Q: The target is coenzyme PQQ synthesis protein D (PqqD) from Eubacteriales.
Target sequence: MDRNTLIHLKKQISVTDLSGEKVMIDFDSGKYYMLKGVGNDIWDLIQSDITAGEIINKLLSEYDVTEDVCTSSVFTFLTKLKEIEFID
Starting nanobody, numbered sequentially along the chain: QVQLQESGGGLVQPGGSLRLSCSASGSTSGIVIMGWYRQALGKQRELVANIDSGGSTKYIDSVKGRFTISRDNAKNMVYLQMNSLKPEDTAVYFCNAKAEVAGVNFGLKKYWGQGTQVTVSS

This is the structural model for those sequences.
């Protein structure tokens, strides 16, 4: 995964509030996943096709964070989404 | 989720004074740092002054002794008193706030006002 990687959701994932926390529900598997921290921001950005670099640049504009930390956090989150087959 | 509105800009003669005000509204409880930045025509936006929640201040060298930043936490206001103004101080002045976001340990979220013009005629 690099900054030029196009992020595309493979399937529709429902997100709902459950007792004040955001939960992703994968109806195909019946599994629940918690959205935490900056993962909520990233999740909102990937609802339309976007590159990983565009996600990083958007977060750098909105948060007082170093590029290295931002890049690492974005790649970690997106890699997990790829492992559970939410993105290509 | 934080909205900032500046006021108090205008045209002033060299040696004059202006006081800028910035009102914060919305989810203001997480604000840690407030400050003022400025952008002169054709230049990059630069820090002018910051103030943290404990009242600690920082200034760029070119404004020390002339500008004073202050904060009223009860009113969610930050002020910039600008004395002994020079033509070089001509710029759009932007209020800035940096805030903690619940559940986010990534970094402080940055918020900006629309800007207020300060013009010091020579």
């Amino acid at each position: 995964m690099d900054r030029n990687t196009l992020i595309h959701l493979k399937k529709q994932i429902s997100v709902t509030d459950l007792s004040g926390e955001k939960v992703m529900i994968d109806f195909d598997s019946g599994k629940y996943y918690m959205l935490k921290g900056v993962g909520n921001d990233i999740w909102d950005l990937i609802q339309s096709d976007i590159t990983a670099g565009e996600i990083i640049n958007k977060l750098l504009s909105e948060y007082d964070v170093t590029e290295d930390v931002c890049t690492s956090s974005v790649f970690t989150f997106l890699t997990k989404l790829k492992e559970i087959e939410f993105i290509d | 989720q934080v909205q900032l509105q500046e006021s108090g800009g205008g045209l002033v003669q060299p040696g004059g004074s202006l006081r800028l005000s910035c009102s914060a509204s919305g989810s203001t409880s997480g604000i840690v740092i407030m400050g003022w930045y400025r952008q002169a025509l054709g230049k990059q936006r630069e820090l002018v002054a910051n103030i943290d929640s404990g009242g600690s201040t920082k200034y760029i060298d070119s404004v020390k002794g002339r500008f004073t930043i202050s904060r009223d936490n009860a009113k969610n206001m930050v002020y910039l008193q600008m004395n002994s103004l020079k033509p070089e101080d001509t710029a759009v002045y932007f209020c800035n706030a940096k805030a903690e976001v619940a559940g986010v340990n990534f970094g402080l979220k940055k918020y900006w006002g629309q800007g207020t013009q300060v013009t010091v005629s020579s």
The structures and effects discussed here are computed by a structure prediction model, not measured, and real binding may differ. Take first a candidate with three CDR3 mutations, G103Y, V104A and F106R. How does it compare with the parent sequence?

A: The combination is predicted to be deleterious. In the parent sequence, F106 fills a pocket formed by the target's V38, L59, Y63, V65, C70 and S73, while V104 rests on the target's G37 and G103 makes only slight contact there. With the mutations, the model finds no binding pose it trusts. A likely factor is that arginine brings charge to a largely hydrophobic pocket, though the three changes are not separated.

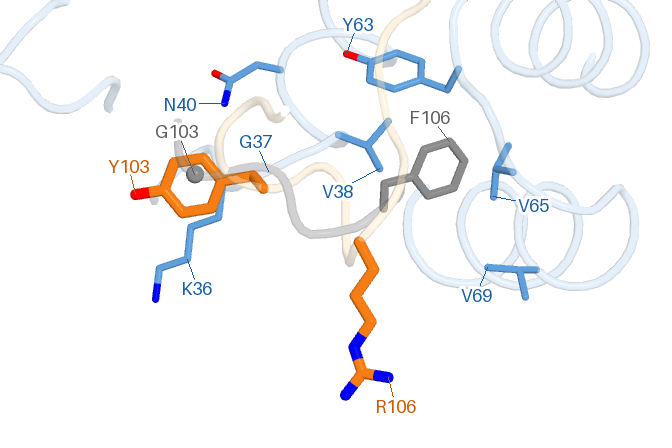
Close-up of F106R and G103Y laid onto the earlier pose, with old side chains gray, new ones orange and target residues, including V38, Y63 and V65, blue. Throughout, dashed lines are the polar contacts of just the one model drawn; a bond that most other predictions lack is treated as absent in the text.

Q: The parent sequence is unchanged, then. What about G107N, K109N and K110R, further along CDR3?

A: This candidate is also predicted to impair binding. Before mutation, K109 lies against the target's Y63. K110 contacts E62, Y63 and D64 and pairs backbone to backbone with E62, and G107 grazes Y63 and D64. Afterwards the pose is no longer reliable. K110R keeps the positive charge, so one possible reason is that K109N gives up a long, charged side chain beside an acidic patch.

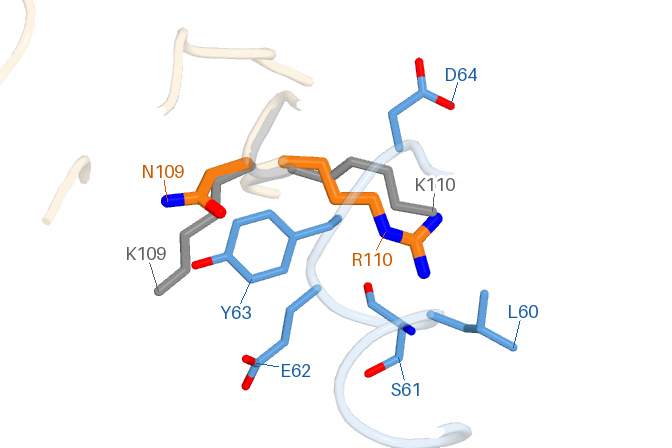
Close-up of K110R and K109N laid onto the earlier pose, with target residues S61, E62, Y63 and D64.

Q: Still on the same parent sequence, how do K98H and V104M fare together?

A: They are predicted to be deleterious as a pair. K98 starts with a salt bridge to the target's D64, and V104 with its contact on G37; neither survives in a pose the model trusts. Histidine is often uncharged at neutral pH, so it may be a weaker partner for D64. Whether V104M does any harm cannot be told from this pair.

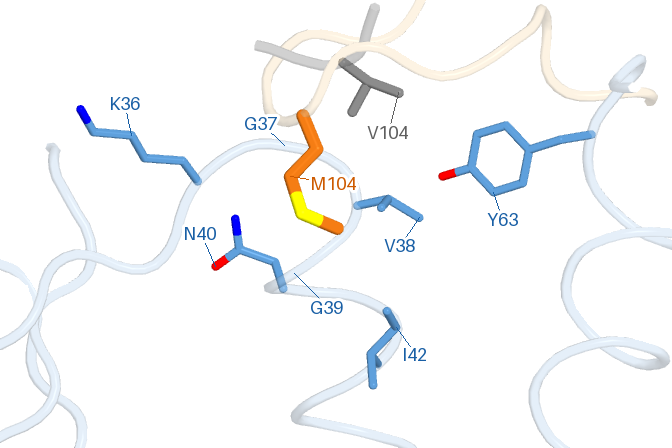
Close-up of V104M laid onto the earlier pose, with target residues G37, V38 and Y63 among those drawn.

Q: Next come N105E and F106G. The second removes the large aromatic side chain from the pocket. What is the effect?

A: This candidate is predicted to improve binding, and both mutations are carried into the new parent sequence. The pose shifts. E105 just reaches the target's V69, and G106 has only a slight contact with D64. Meanwhile V101 now lies on Y63, A102 pairs backbone to backbone with V38, and the backbone of G103 hydrogen-bonds to S73. V104 leaves G37 and turns to V38, Y63 and V65. Losing the bulky phenylalanine may let the loop settle closer, but the two mutations are not tested apart.

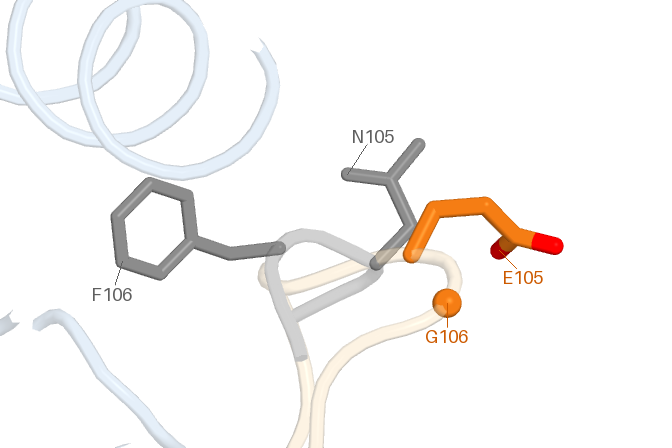
Close-up of F106G and N105E, with the old binder laid onto the new pose and no target residue near enough to be drawn.

Q: From this new parent sequence, what do V101M, A102I and V104M do together?

A: Together they are predicted to be beneficial, and all three are kept. M101 still touches the target's Y63 and adds G37 and V38. M104 extends from V38, Y63 and V65 to L59, C70 and S73 as well, covering the pocket F106 once filled. I102 keeps its predecessor's contacts, with K36 and the backbone of V38. Methionine's longer hydrophobic side chain plausibly explains the wider contact at 101 and 104.

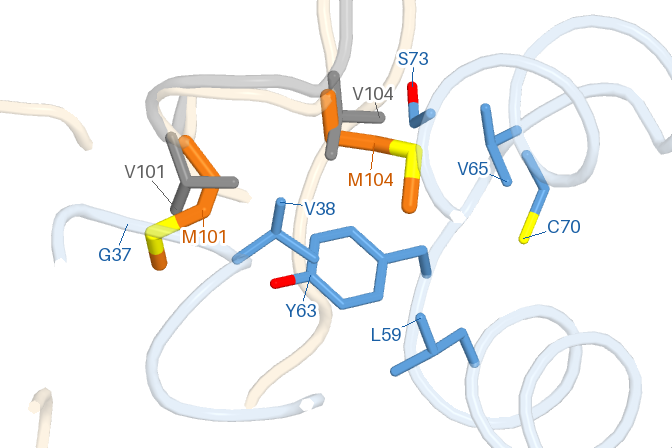
Close-up of V104M and V101M, with target residues G37, V38, L59, Y63, V65, C70 and S73.

Q: With those methionines in place, how about I102M, L108Y and K109R?

A: The trio is predicted to impair binding, even though most contacts hold. M102 and Y108 keep the contacts of the residues they replace, the latter a backbone pairing with the target's D64. R109 keeps the salt bridge to D41 and the contact with Y63, and even gains a salt bridge to E62. The one recorded loss is M104's contact with L59, which seems too small to account for the result.

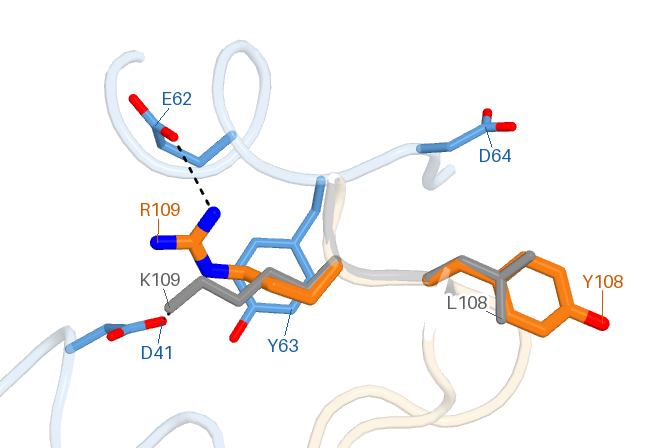
Close-up of K109R and L108Y, with target residues D41, E62, Y63 and D64.

Q: The parent sequence stands. Does it tolerate I102G with M104I?

A: No, this candidate is predicted to be strongly deleterious. G102 retains the backbone pairing with the target's V38 but loses the side-chain contact with K36. I104 no longer reaches L59 or S73, and the neighboring M101 lets go of V38. Both replacements are shorter than what they replace, so reduced hydrophobic contact is a reasonable explanation.

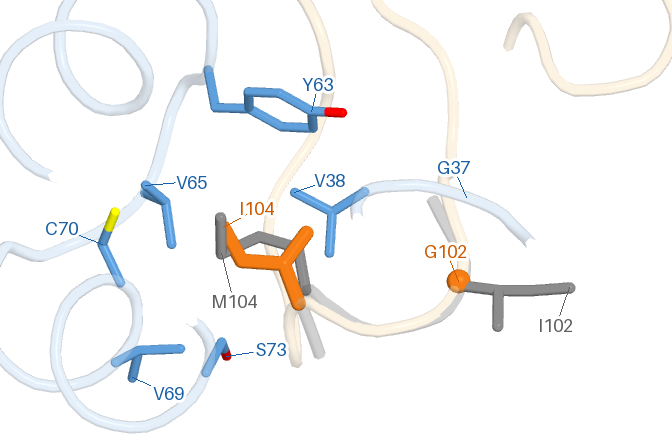
Close-up of M104I and I102G, with target residues including V38, Y63, V65, C70 and S73.

Q: What if acidic residues are introduced, with K98E and G107E?

A: That is predicted to impair binding severely. K98 holds its salt bridge to the target's D64 in the parent sequence, and G107 sits lightly beside D64 and V65. No dependable pose remains after the change. Glutamate at 98 would set negative charge against negative charge, which probably contributes, and E107 would add more nearby.

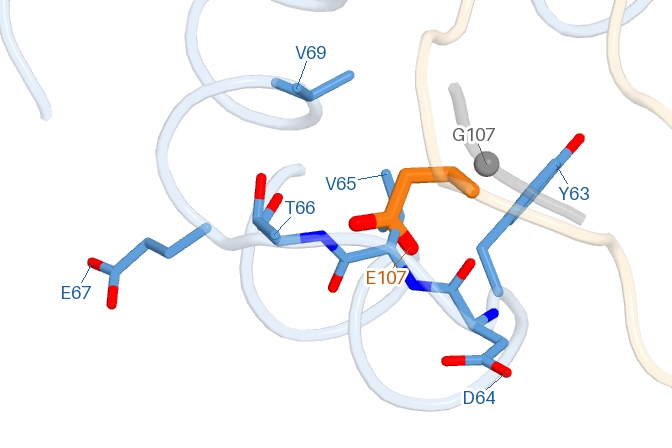
Close-up of G107E laid onto the earlier pose, with target residues Y63, D64, V65 and E67 among those drawn.

Q: Could M101L and G106F, which restores the original aromatic residue at 106, suit the same parent sequence?

A: The pair is predicted to be strongly deleterious. M101 normally covers the target's G37, V38 and Y63, and G106 only brushes D64 and V65. The model loses confidence in the pose once both change. Since M104 now occupies the pocket that F106 used to fill, a second large side chain may simply lack room, though M101L could share the blame.

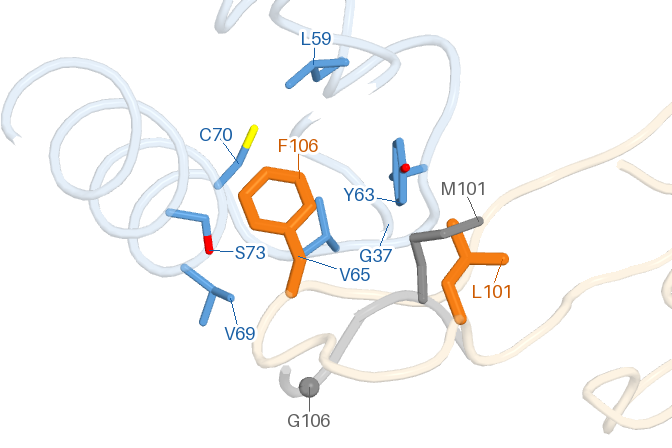
Close-up of G106F and M101L laid onto the earlier pose, with target residues including G37, L59, Y63, V65 and C70.

Q: And other hydrophobic side chains at the glycines, G103M and G106L?

A: These too are predicted to be highly deleterious. The backbone of G103 hydrogen-bonds to the target's S73, while G106 passes close to D64 and V65 with little contact. Neither arrangement is reproduced with any confidence. Both mutations add bulk where the parent sequence has no side chain, which may crowd the loop.

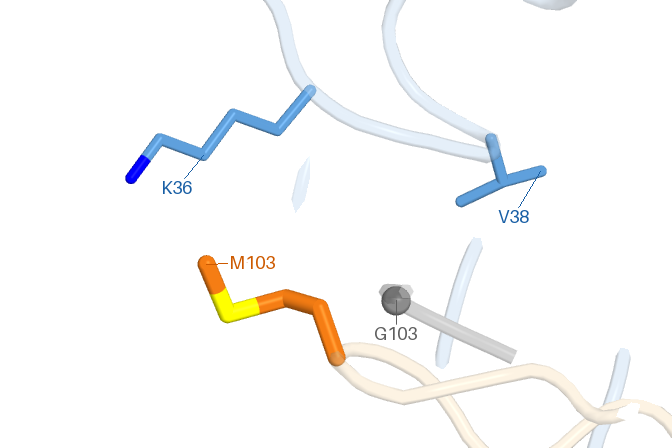
Close-up of G103M laid onto the earlier pose, with target residues K36 and V38.

Q: How does the parent sequence respond to K98E, G107V and K110Y?

A: Binding is predicted to be greatly impaired. Two lysines that face acidic target residues are gone: K98, which bridges to D64, and K110, which lies along E62, Y63 and D64. The model offers no credible pose in their place. The lost positive charge is a likely reason, but G107V changes at the same time and cannot be cleared.

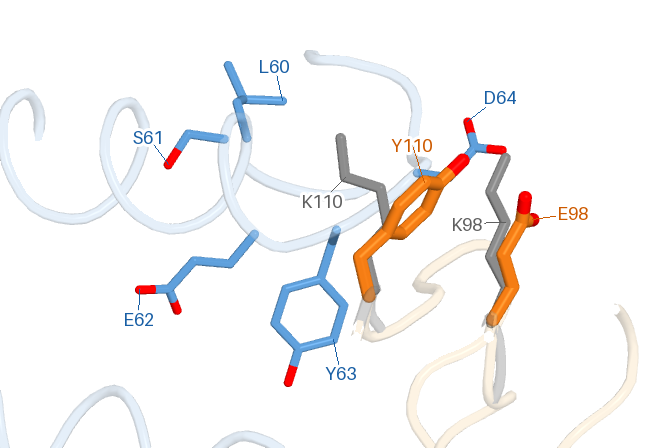
Close-up of K110Y and K98E laid onto the earlier pose, with target residues S61, E62, Y63 and D64 among those drawn.

Q: What about I102E combined with L108Y?

A: This candidate is predicted to be neutral, so the parent sequence stays as it is. E102 still touches the target's K36 and pairs through its backbone with V38, and Y108 keeps the backbone pairing with D64. Glutamate gives up hydrophobic character, but its charge is opposite to that of K36, which may compensate.

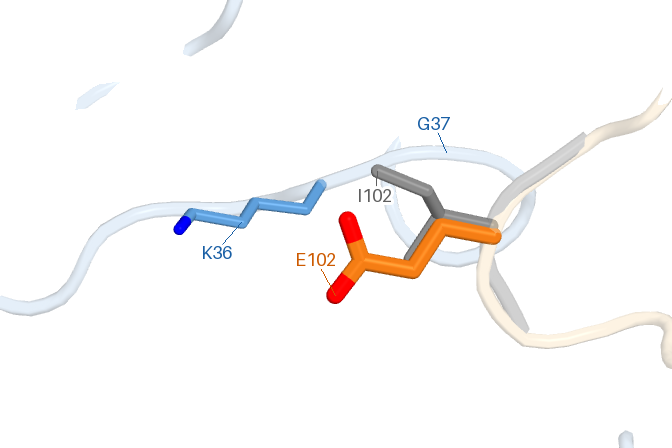
Close-up of I102E, with target residues K36 and G37.

Q: Then consider I102F, G103R and G107N together.

A: They are predicted to be strongly deleterious. The contacts at stake are I102's with the target's K36 and V38, the backbone hydrogen bond from G103 to S73, and G107's light touch on D64 and V65. None is retained in a trustworthy pose. Arginine is a large side chain to place at a glycine, which may be part of the problem, but the mutations are not separated.

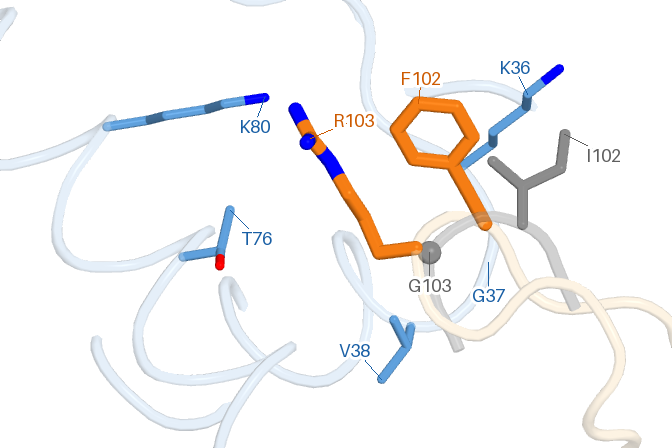
Close-up of I102F and G103R, with target residues K36, G37, V38, T76 and K80.

Q: A gentler change at 103 is alanine. How does G103A do alongside K110L?

A: It is still predicted to be far worse than the parent sequence. G103 loses its confident placement beside the target's S73, and K110 its place against E62, Y63 and D64. Leucine cannot supply the positive charge that suits E62 and D64, a probable reason for the drop. How much the small G103A change matters is unclear.

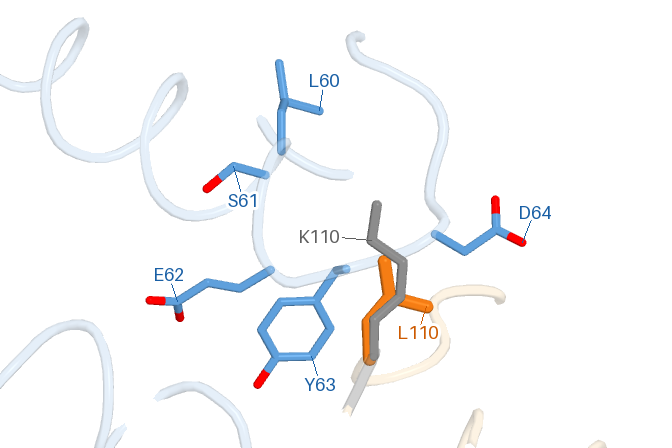
Close-up of K110L, with target residues L60, S61, E62, Y63 and D64.

Q: And a lysine there instead, G103K, with L108F?

A: That pair is predicted to be severely deleterious as well. The backbone links from G103 to the target's S73 and from L108 to D64 are no longer confidently placed. Another large aromatic residue, tyrosine, is tolerated at 108 alongside I102E, so suspicion leans towards the long, charged side chain at 103. L108F is never tested alone, however.

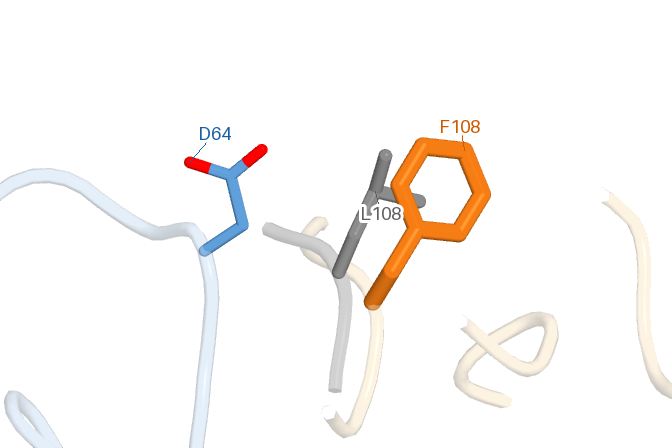
Close-up of L108F, with target residue D64.

Q: Now two positions that make no steady contact with the target: I33T in CDR1 and E100R in CDR3. Does changing them matter?

A: The combination is predicted to be beneficial, and both mutations join the parent sequence. Neither T33 nor R100 gains a steady contact with the target, so the contacts do not explain the improvement, and the two contributions cannot be told apart.

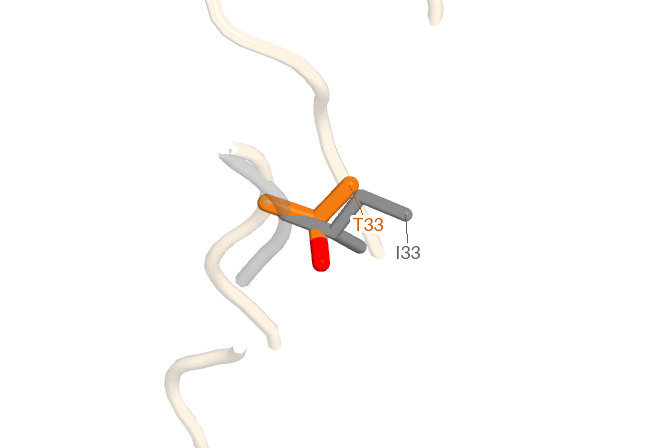
Close-up of I33T, with no target residue near enough to be drawn.

Q: Which sequence is best overall, and how does it differ from the start?

A: It is this latest candidate, carrying I33T, E100R, V101M, A102I, V104M, N105E and F106G. It is predicted to bind far better than the starting nanobody, though the model is only moderately confident in the interface.
Final sequence: QVQLQESGGGLVQPGGSLRLSCSASGSTSGIVTMGWYRQALGKQRELVANIDSGGSTKYIDSVKGRFTISRDNAKNMVYLQMNSLKPEDTAVYFCNAKARMIGMEGGLKKYWGQGTQVTVSS

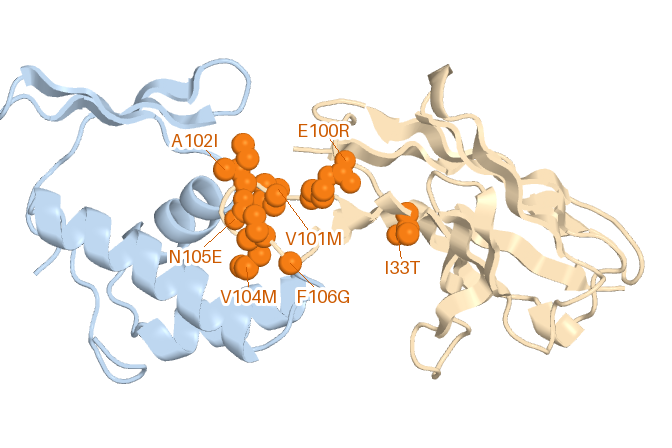
The whole final complex, with the target pale blue, the binder pale orange and the side chains that differ from the start shown as orange spheres.

Q: What, then, does this target want from a binder?

A: The predictions favor a CDR3 that combines hydrophobic reach with positive charge. At 104, a long, flexible hydrophobic side chain suits the pocket of V38, L59, Y63, V65, C70 and S73. Methionine does this in the best design, while isoleucine covers less and appears in a much weaker candidate. Methionine at 101 complements it over G37, V38 and Y63.

Lysines suit the acidic side of the site: K98 with D64, K109 with D41, and K110 with E62 and the backbone of S61. Every candidate that changes one of them is predicted to be worse, including those with arginine at 109 or 110, so charge alone may not be enough. Acidic residues at 98 look especially risky.

Glycine is the safest choice at 103, 106 and 107. Each replacement tried at 103 or 107, and each made at 106 once glycine is there, falls in a losing combination, though never alone. Positions 102 and 108 seem more forgiving, since their backbones do much of the work: I102E with L108Y is neutral. Even so, glycine at 102 is a poor bet. Finally, residues away from the interface deserve attention too, as I33T and E100R show, even when the contacts give no reason.